Designing a minibinder against a fungal SET domain protein

The starting design is a 63-residue helical minibinder, and its target is a SET domain-containing protein from the poplar rust fungus Melampsora larici-populina.

Target sequence, possibly one domain of the full protein: MTMMMNAINYTPSHPDQFQIEWGPEGTYASRLISLESFAPDSILATLGPETILTETKAYTSIQFKEETPTDRLIHLELNSDLVYINHSCEPNVSFVLENGIVGRDQHQWVLKSLCEIKKGQPLTFAYFSTEWEMTQPFDCQCQSKKCLGRIEGAKFMDESILSNENLMNIFWILDFDQQKGILLTII

Starting design: GVERVRRQLAELDALVKSGKYSRRQQMRMVTKTVFRAKKENPGGLSEEMKRLLRSFVLDFAAQ

The two are predicted to dock like this:
């Protein structure tokens, strides 16, 4: 889901790579459009210092399990154009969040292409790849042949979907026994 | 192939035994190795590759 924003007060965070296609004011219809072509497995953007901890889960935040002794599940606010990337069950980009510590390691966290992206193409990622249990579940309208219908977060998804390398962010949220079980199943 | 999986598992074993990583970090390394093997073998893992990977995962989990 995308945050509503007023185009008049907007300053692009990635003006060379992306452009927001604004939807009607007061709606979630805005999209993030690629201004460049990208080959599969390309880095489109890195997460910078604007990406911060948030106190609560929000529809614009992503989830990450920090690599600390406490294994704390944290919520990140992107604070950039990346919040305008809509959901698809068959996405063209993915967030790759190396486990680490917010404030030290987020420069290593990237938005990466999953397939060829052409100029003018809307960017999409799978929202359940970064949210265990969503604050705002929805009925997906992506129209993909692989559409999952109701999107509620990774918690409610079939094990086979969670074994996808592009969803590894959520894999780290699982406890040790769950991770072991999935590994043995997918081998 | 199989020899590449063996090399990857040998390297992983050395990292696990180095004492430099927590158990959670080690599990992440094991997981990445399994996904890498699957990505490098899109037609499917051979029975021997499966045996090597499963054996490693089970031995690791038992520690």

The binder rests its second and third helices against a largely helical stretch at the target's C-terminal end, from about S163 to I187. Helix 2 also reaches toward target loops that carry E67, D71, E98 and N99.

Every structure and binding effect described here is a computer prediction, not a measurement. Each design makes one substitution in the working design, meaning the best so far, and is compared with it. Residues numbered up to 63 are the binder's, and all higher numbers are the target's.

1. What does R to K at position 23 do? This helix 2 arginine lies against target F176. Result: Predicted binding is about the same, and the starting design stays in place. Lysine also rests on F176, suggesting that either long side chain can cover the ring.

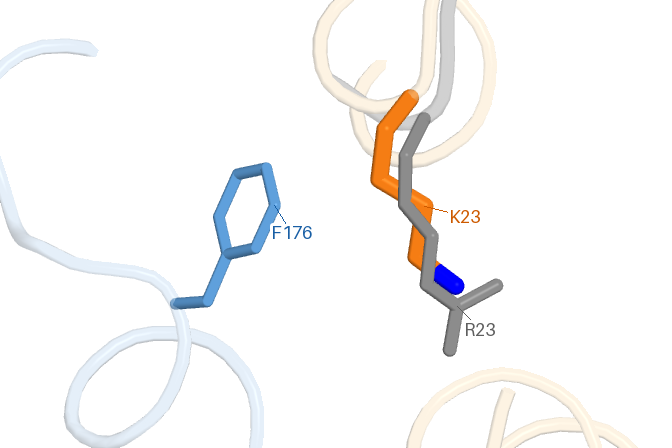
R to K at position 23 beside F176, with the old side chain in gray, the new one in orange and the target in blue. These views use one predicted model apiece and draw its polar contacts as dashes; the text counts only contacts that most of the models share.

2. How does S to T at position 22 fare? The serine, in the loop before helix 2, has no lasting contact with the target. Result: No real change in binding is predicted, so serine stays. Threonine only grazes target E67, and its extra methyl group seems to add little.

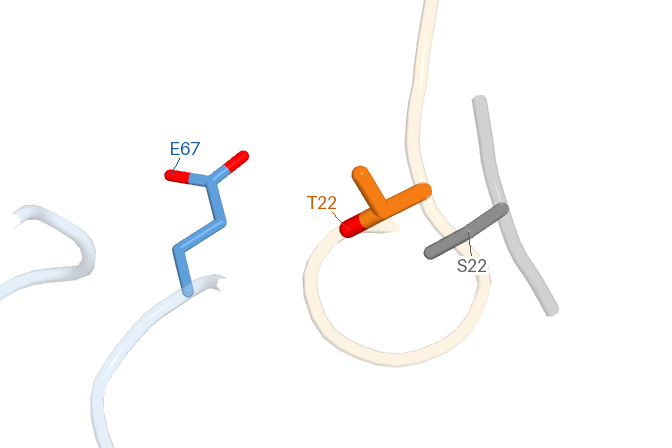
S to T at position 22, with target E67.

3. What happens with R to F at position 28? This helix 2 arginine forms a salt bridge with target E67 and leans on N99 and W172. Result: The substitution is predicted to leave binding roughly unchanged and is not kept. Phenylalanine packs against E98, M168 and W172, while the salt bridge and binder Q25's hydrogen bond to E67 disappear. New packing may offset the polar losses.

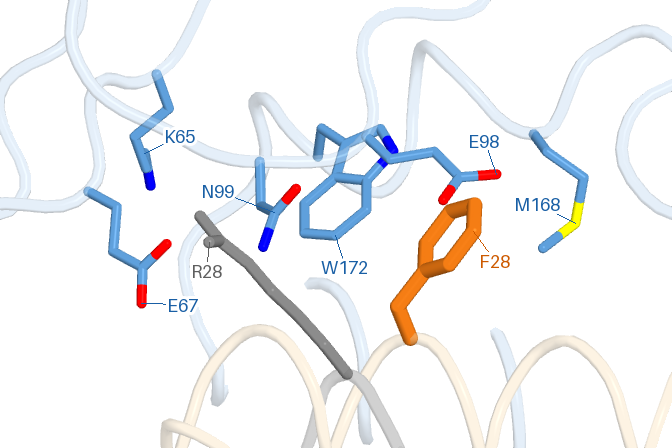
R to F at position 28, with target K65, E67, E98, N99, M168 and W172.

4. What about F to Y at position 35? The ring, on helix 2, sits among target S163, E165, M168 and I186. Result: Computed binding holds steady, and phenylalanine remains. Tyrosine keeps most of the packing and hydrogen-bonds to the backbone of L162, but binder R54 loses its bond to the backbone of I187. The hydroxyl appears to fit without paying off.

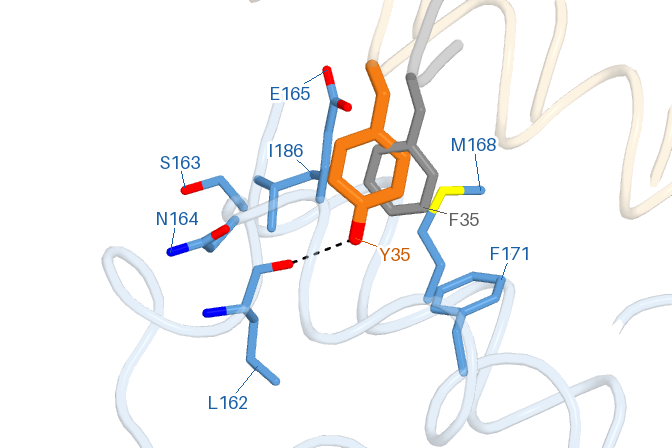
F to Y at position 35, with target residues including L162, S163, M168 and I186.

5. What is the effect of L to N at position 58? This helix 3 leucine touches target L184. Result: The substitution is predicted to boost binding, and this becomes the working design. Asparagine still touches L184. Elsewhere, binder R24 gains a hydrogen bond to the backbone of K65, while L45 and R54 lose contacts with I187. These shifts do not clearly explain the gain.

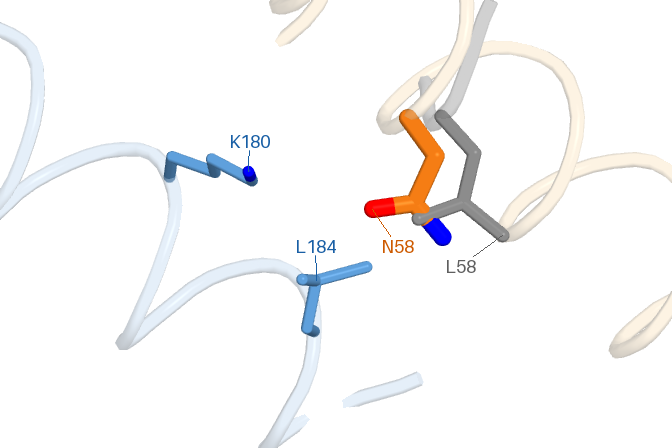
L to N at position 58, with target K180 and L184.

6. How does K to L at position 32 play out? The helix 2 lysine pairs with target E98 and lies along W172. Result: Leucine is predicted to diminish binding and is dropped. It packs on M168 and W172 but cannot form the salt bridge, and binder R24 loses hydrogen bonds to the target backbone. Lysine probably suits this spot because it offers both a greasy stem and a charged tip.

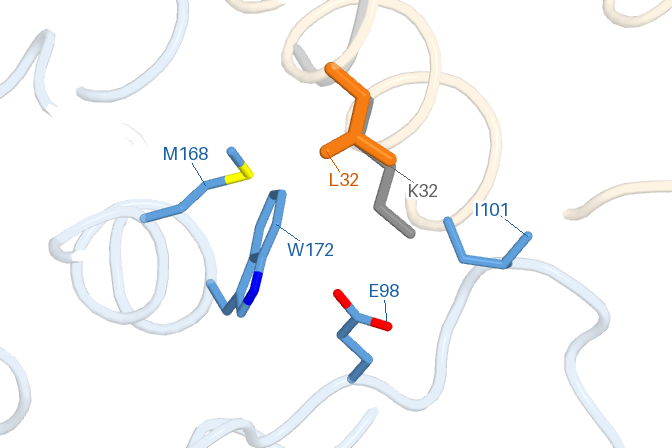
K to L at position 32, with target E98, I101, M168 and W172.

7. What comes of F to D at position 35? In the working design, the ring contacts target S163, N164, E165, M168, F171 and I186. Result: Predicted binding is greatly diminished, so the ring stays. The binder can no longer be placed on the target with confidence. Aspartate likely leaves a hydrophobic hollow unfilled and brings a negative charge near E165, problems that tyrosine avoids.

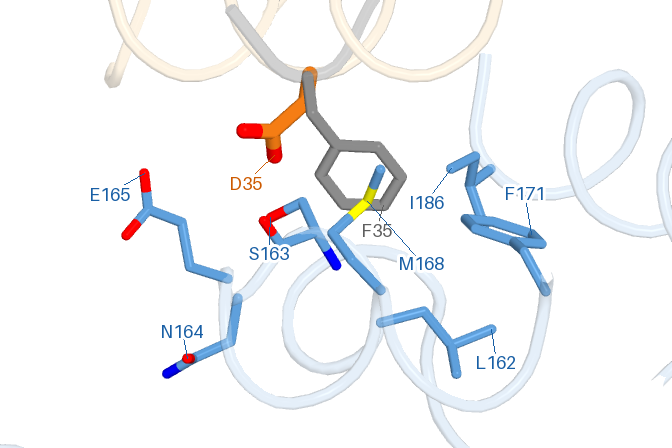
F to D at position 35, with target residues including E165, M168, F171 and I186.

8. What does V to L at position 34 do? The helix 2 valine meets target L183 and I187. Result: Binding is expected to be much the same, and valine is retained. Leucine meets the same partners, while small gains and losses in packing occur elsewhere. The site seems to accept either aliphatic side chain.

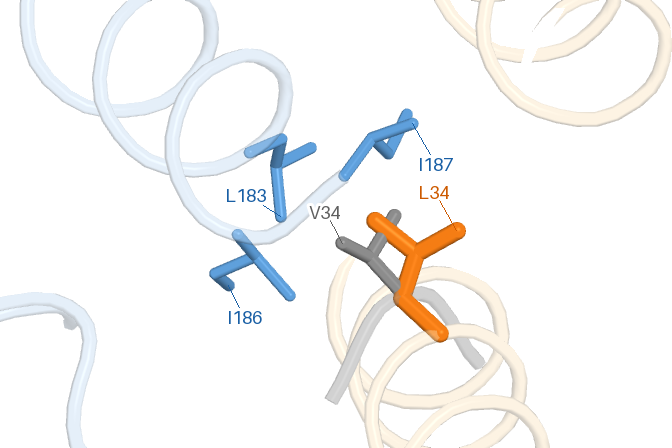
V to L at position 34, with target L183, I186 and I187.

9. How about K to A at position 39? In the working design, this helix 2 lysine forms a salt bridge with target E165. Result: The model predicts diminished binding, and lysine stays. Alanine makes no steady contact with the target, so the missing charge pair is the likely cost.

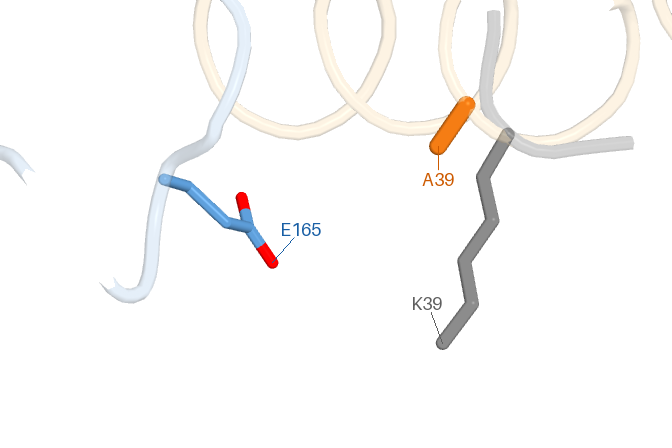
K to A at position 39, with target E165.

10. What happens with R to N at position 28? The arginine now hydrogen-bonds to target N99 and packs against it and W172. Result: Asparagine is predicted to boost binding greatly, and it joins N58 in the working design. It tucks against E98 and W172 and hydrogen-bonds to Q179, while binder S22 gains a bond to E67. A compact amide may let the helix settle in a way that the bulkier arginine and phenylalanine do not.

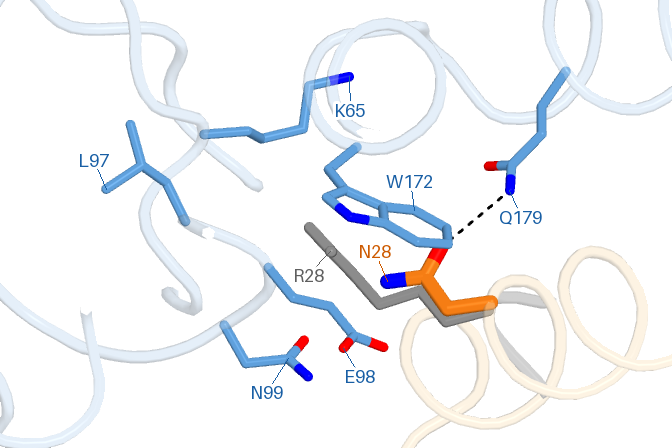
R to N at position 28, with target residues including E98, N99, W172 and Q179.

11. How does M to D at position 27 fare? This helix 2 methionine stretches across target F176, Q179 and K180. Result: Modelled binding is sharply diminished, and the substitution is discarded. Aspartate reaches only F176, and binder R23 loses its hold on that ring. A short, charged group is probably poor cover for this surface, even with the positive K180 nearby.

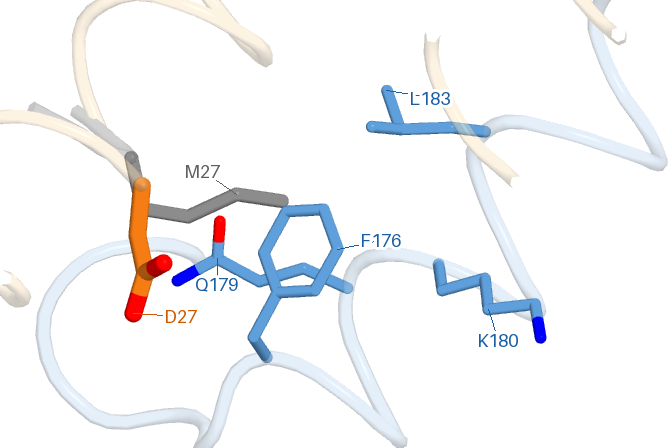
M to D at position 27, with target F176, Q179, K180 and L183.

12. What follows from T to I at position 31? The helix 2 threonine nestles against target F171, W172 and L183 and hydrogen-bonds to Q179. Result: Isoleucine is predicted to diminish binding, so threonine stays. The new side chain touches the same residues but has no hydroxyl to offer Q179. That lost bond, the added bulk or both may be responsible.

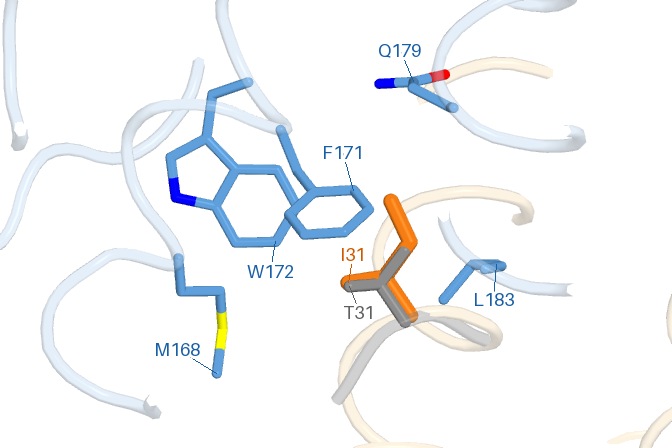
T to I at position 31, with target M168, F171, W172, Q179 and L183.

13. What about K to Q at position 39? The lysine both packs against target E165 and pairs with its charge. Result: The prediction is for much diminished binding, and lysine is kept. Glutamine only brushes E165. Together with the alanine design, this suggests that the positive charge matters and that a long polar side chain cannot stand in for it.

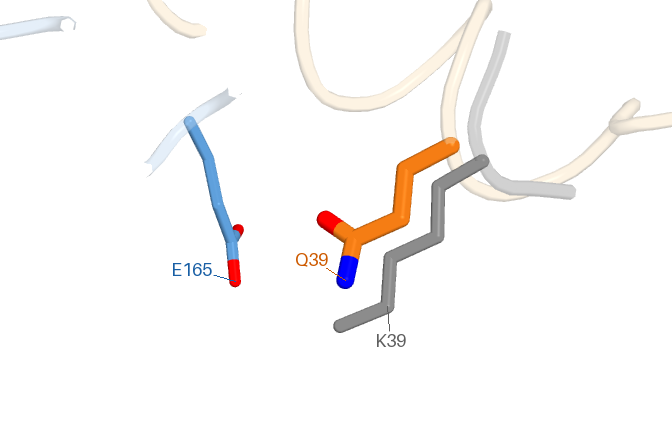
K to Q at position 39, with target E165.

14. What does N to D at position 28 do? The asparagine sits against target E98 and W172 and bonds to Q179. Result: This substitution is predicted to diminish binding steeply and is set aside. Aspartate still touches W172 but bonds to N99 instead of Q179, and binder S22 lets go of E67. Small size is apparently not enough: aspartate lacks the amide's hydrogen bond donor and may be repelled by E98.

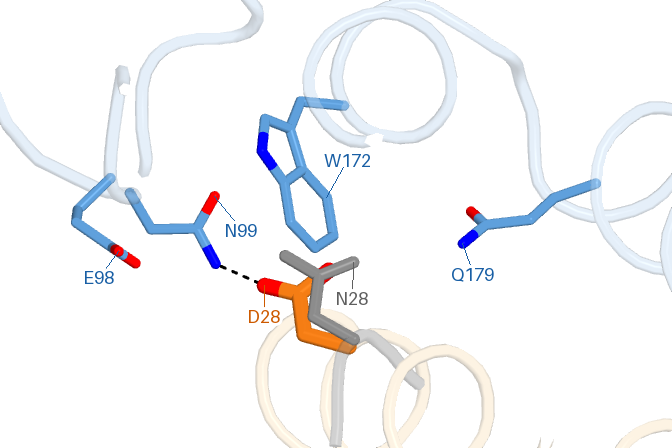
N to D at position 28, with target E98, N99, W172 and Q179.

15. How does T to L at position 31 play out? Threonine here links to target Q179 while touching F171, W172 and L183. Result: Computed binding is strongly diminished, and threonine remains. Leucine adds contact with M168 but gives up the hydrogen bond, and binder K32 and V34 slip off W172 and L183, respectively. Like isoleucine, it probably crowds a site suited to something small and polar, and its different branching may disturb its neighbours more.

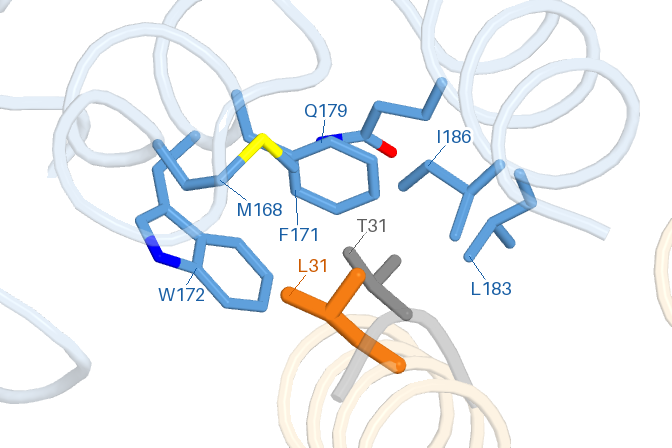
T to L at position 31, with target residues including M168, F171, W172, Q179 and L183.

16. What is the effect of A to V at position 61? This alanine, near the end of helix 3, touches target F176 and K180. Result: Predicted binding hardly moves, so alanine stays. Valine keeps only the K180 contact. Binder N58 gains a hydrogen bond to K180 while F60 leaves F176, and the shifts may cancel out.

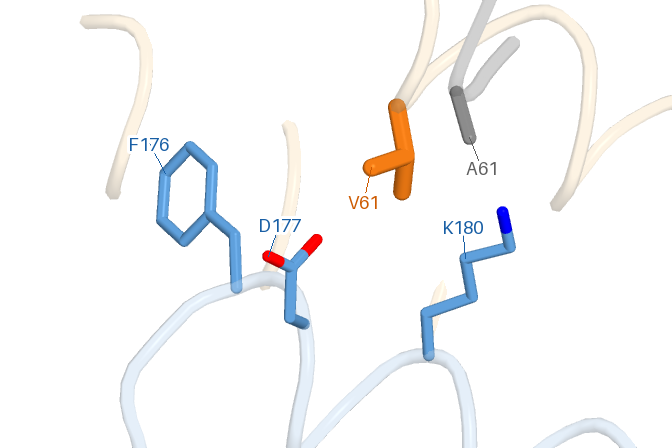
A to V at position 61, with target F176, D177 and K180.

17. What happens with V to Y at position 57? The helix 3 valine rests on target L184. Result: Tyrosine is predicted to diminish binding severely and is not adopted. No reliable arrangement of the complex emerges, so there are no new contacts to inspect. The ring is plausibly too large for the space between the binder and target helices.

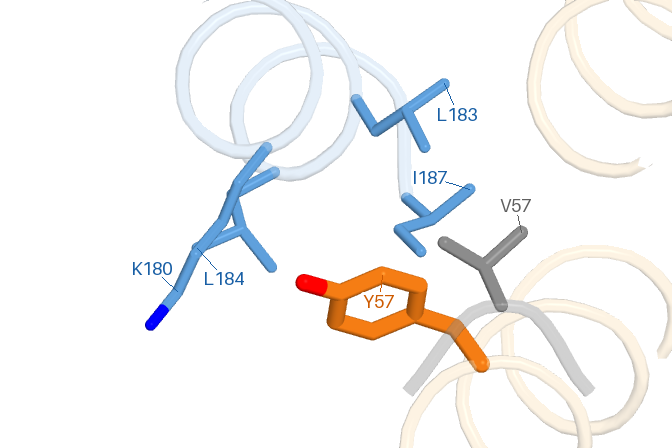
V to Y at position 57, with target K180, L183, L184 and I187.

18. What comes of R to E at position 24? This arginine, early in helix 2, lies against target K65 and hydrogen-bonds to the backbone of W172. Result: Binding is predicted to be diminished, and arginine stays. Glutamate forms a salt bridge with K65 but comes close to the negative D71, and both the backbone bond and binder S22's bond to E67 vanish. The new charge pair seems too little to repay those costs.

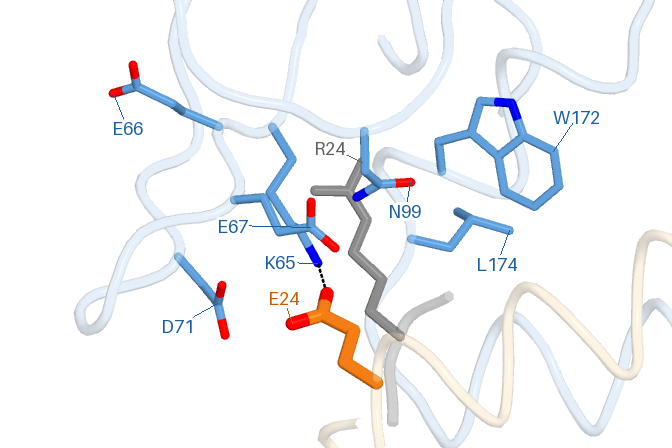
R to E at position 24, with target residues including K65, E67, D71 and W172.

The best design overall is design 10, which carries L to N at position 58 and R to N at position 28. It is predicted to bind far better than the starting design, with a confidently modelled interface.

Final design: GVERVRRQLAELDALVKSGKYSRRQQMNMVTKTVFRAKKENPGGLSEEMKRLLRSFVNDFAAQ

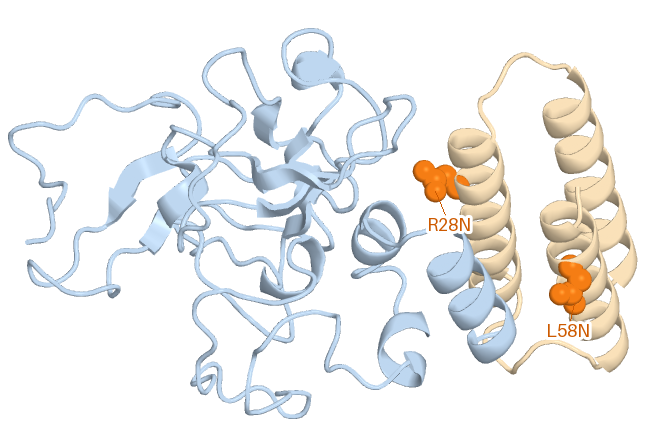
The whole final complex, with the target in pale blue, the binder in pale orange and the side chains that differ from the start as orange spheres.

So what does this target want? The predictions favor a binder whose helix 2 covers the hydrophobic face formed by target M168, F171, W172, F176 and L183. That means a long nonpolar side chain at binder position 27, valine or leucine at 34 and an aromatic ring at 35. Within that face, they favor small, neutral hydrogen-bonding residues, N28 and T31, both directed at target Q179.

Around the edge, the predictions favor positive charge: binder K32 for target E98, K39 for E165, and arginine over glutamate at 24. On helix 3, they favor the compact V57 and N58 against target L184, though the reason for asparagine's advantage is unclear. Positions 22, 23 and 61 tolerate the conservative substitutions tried.

The predictions argue against negative charge at 24, 27, 28 or 35, against removing the positive charge at 32 or 39, against larger hydrophobic residues at 31, and against a bulky ring at 57.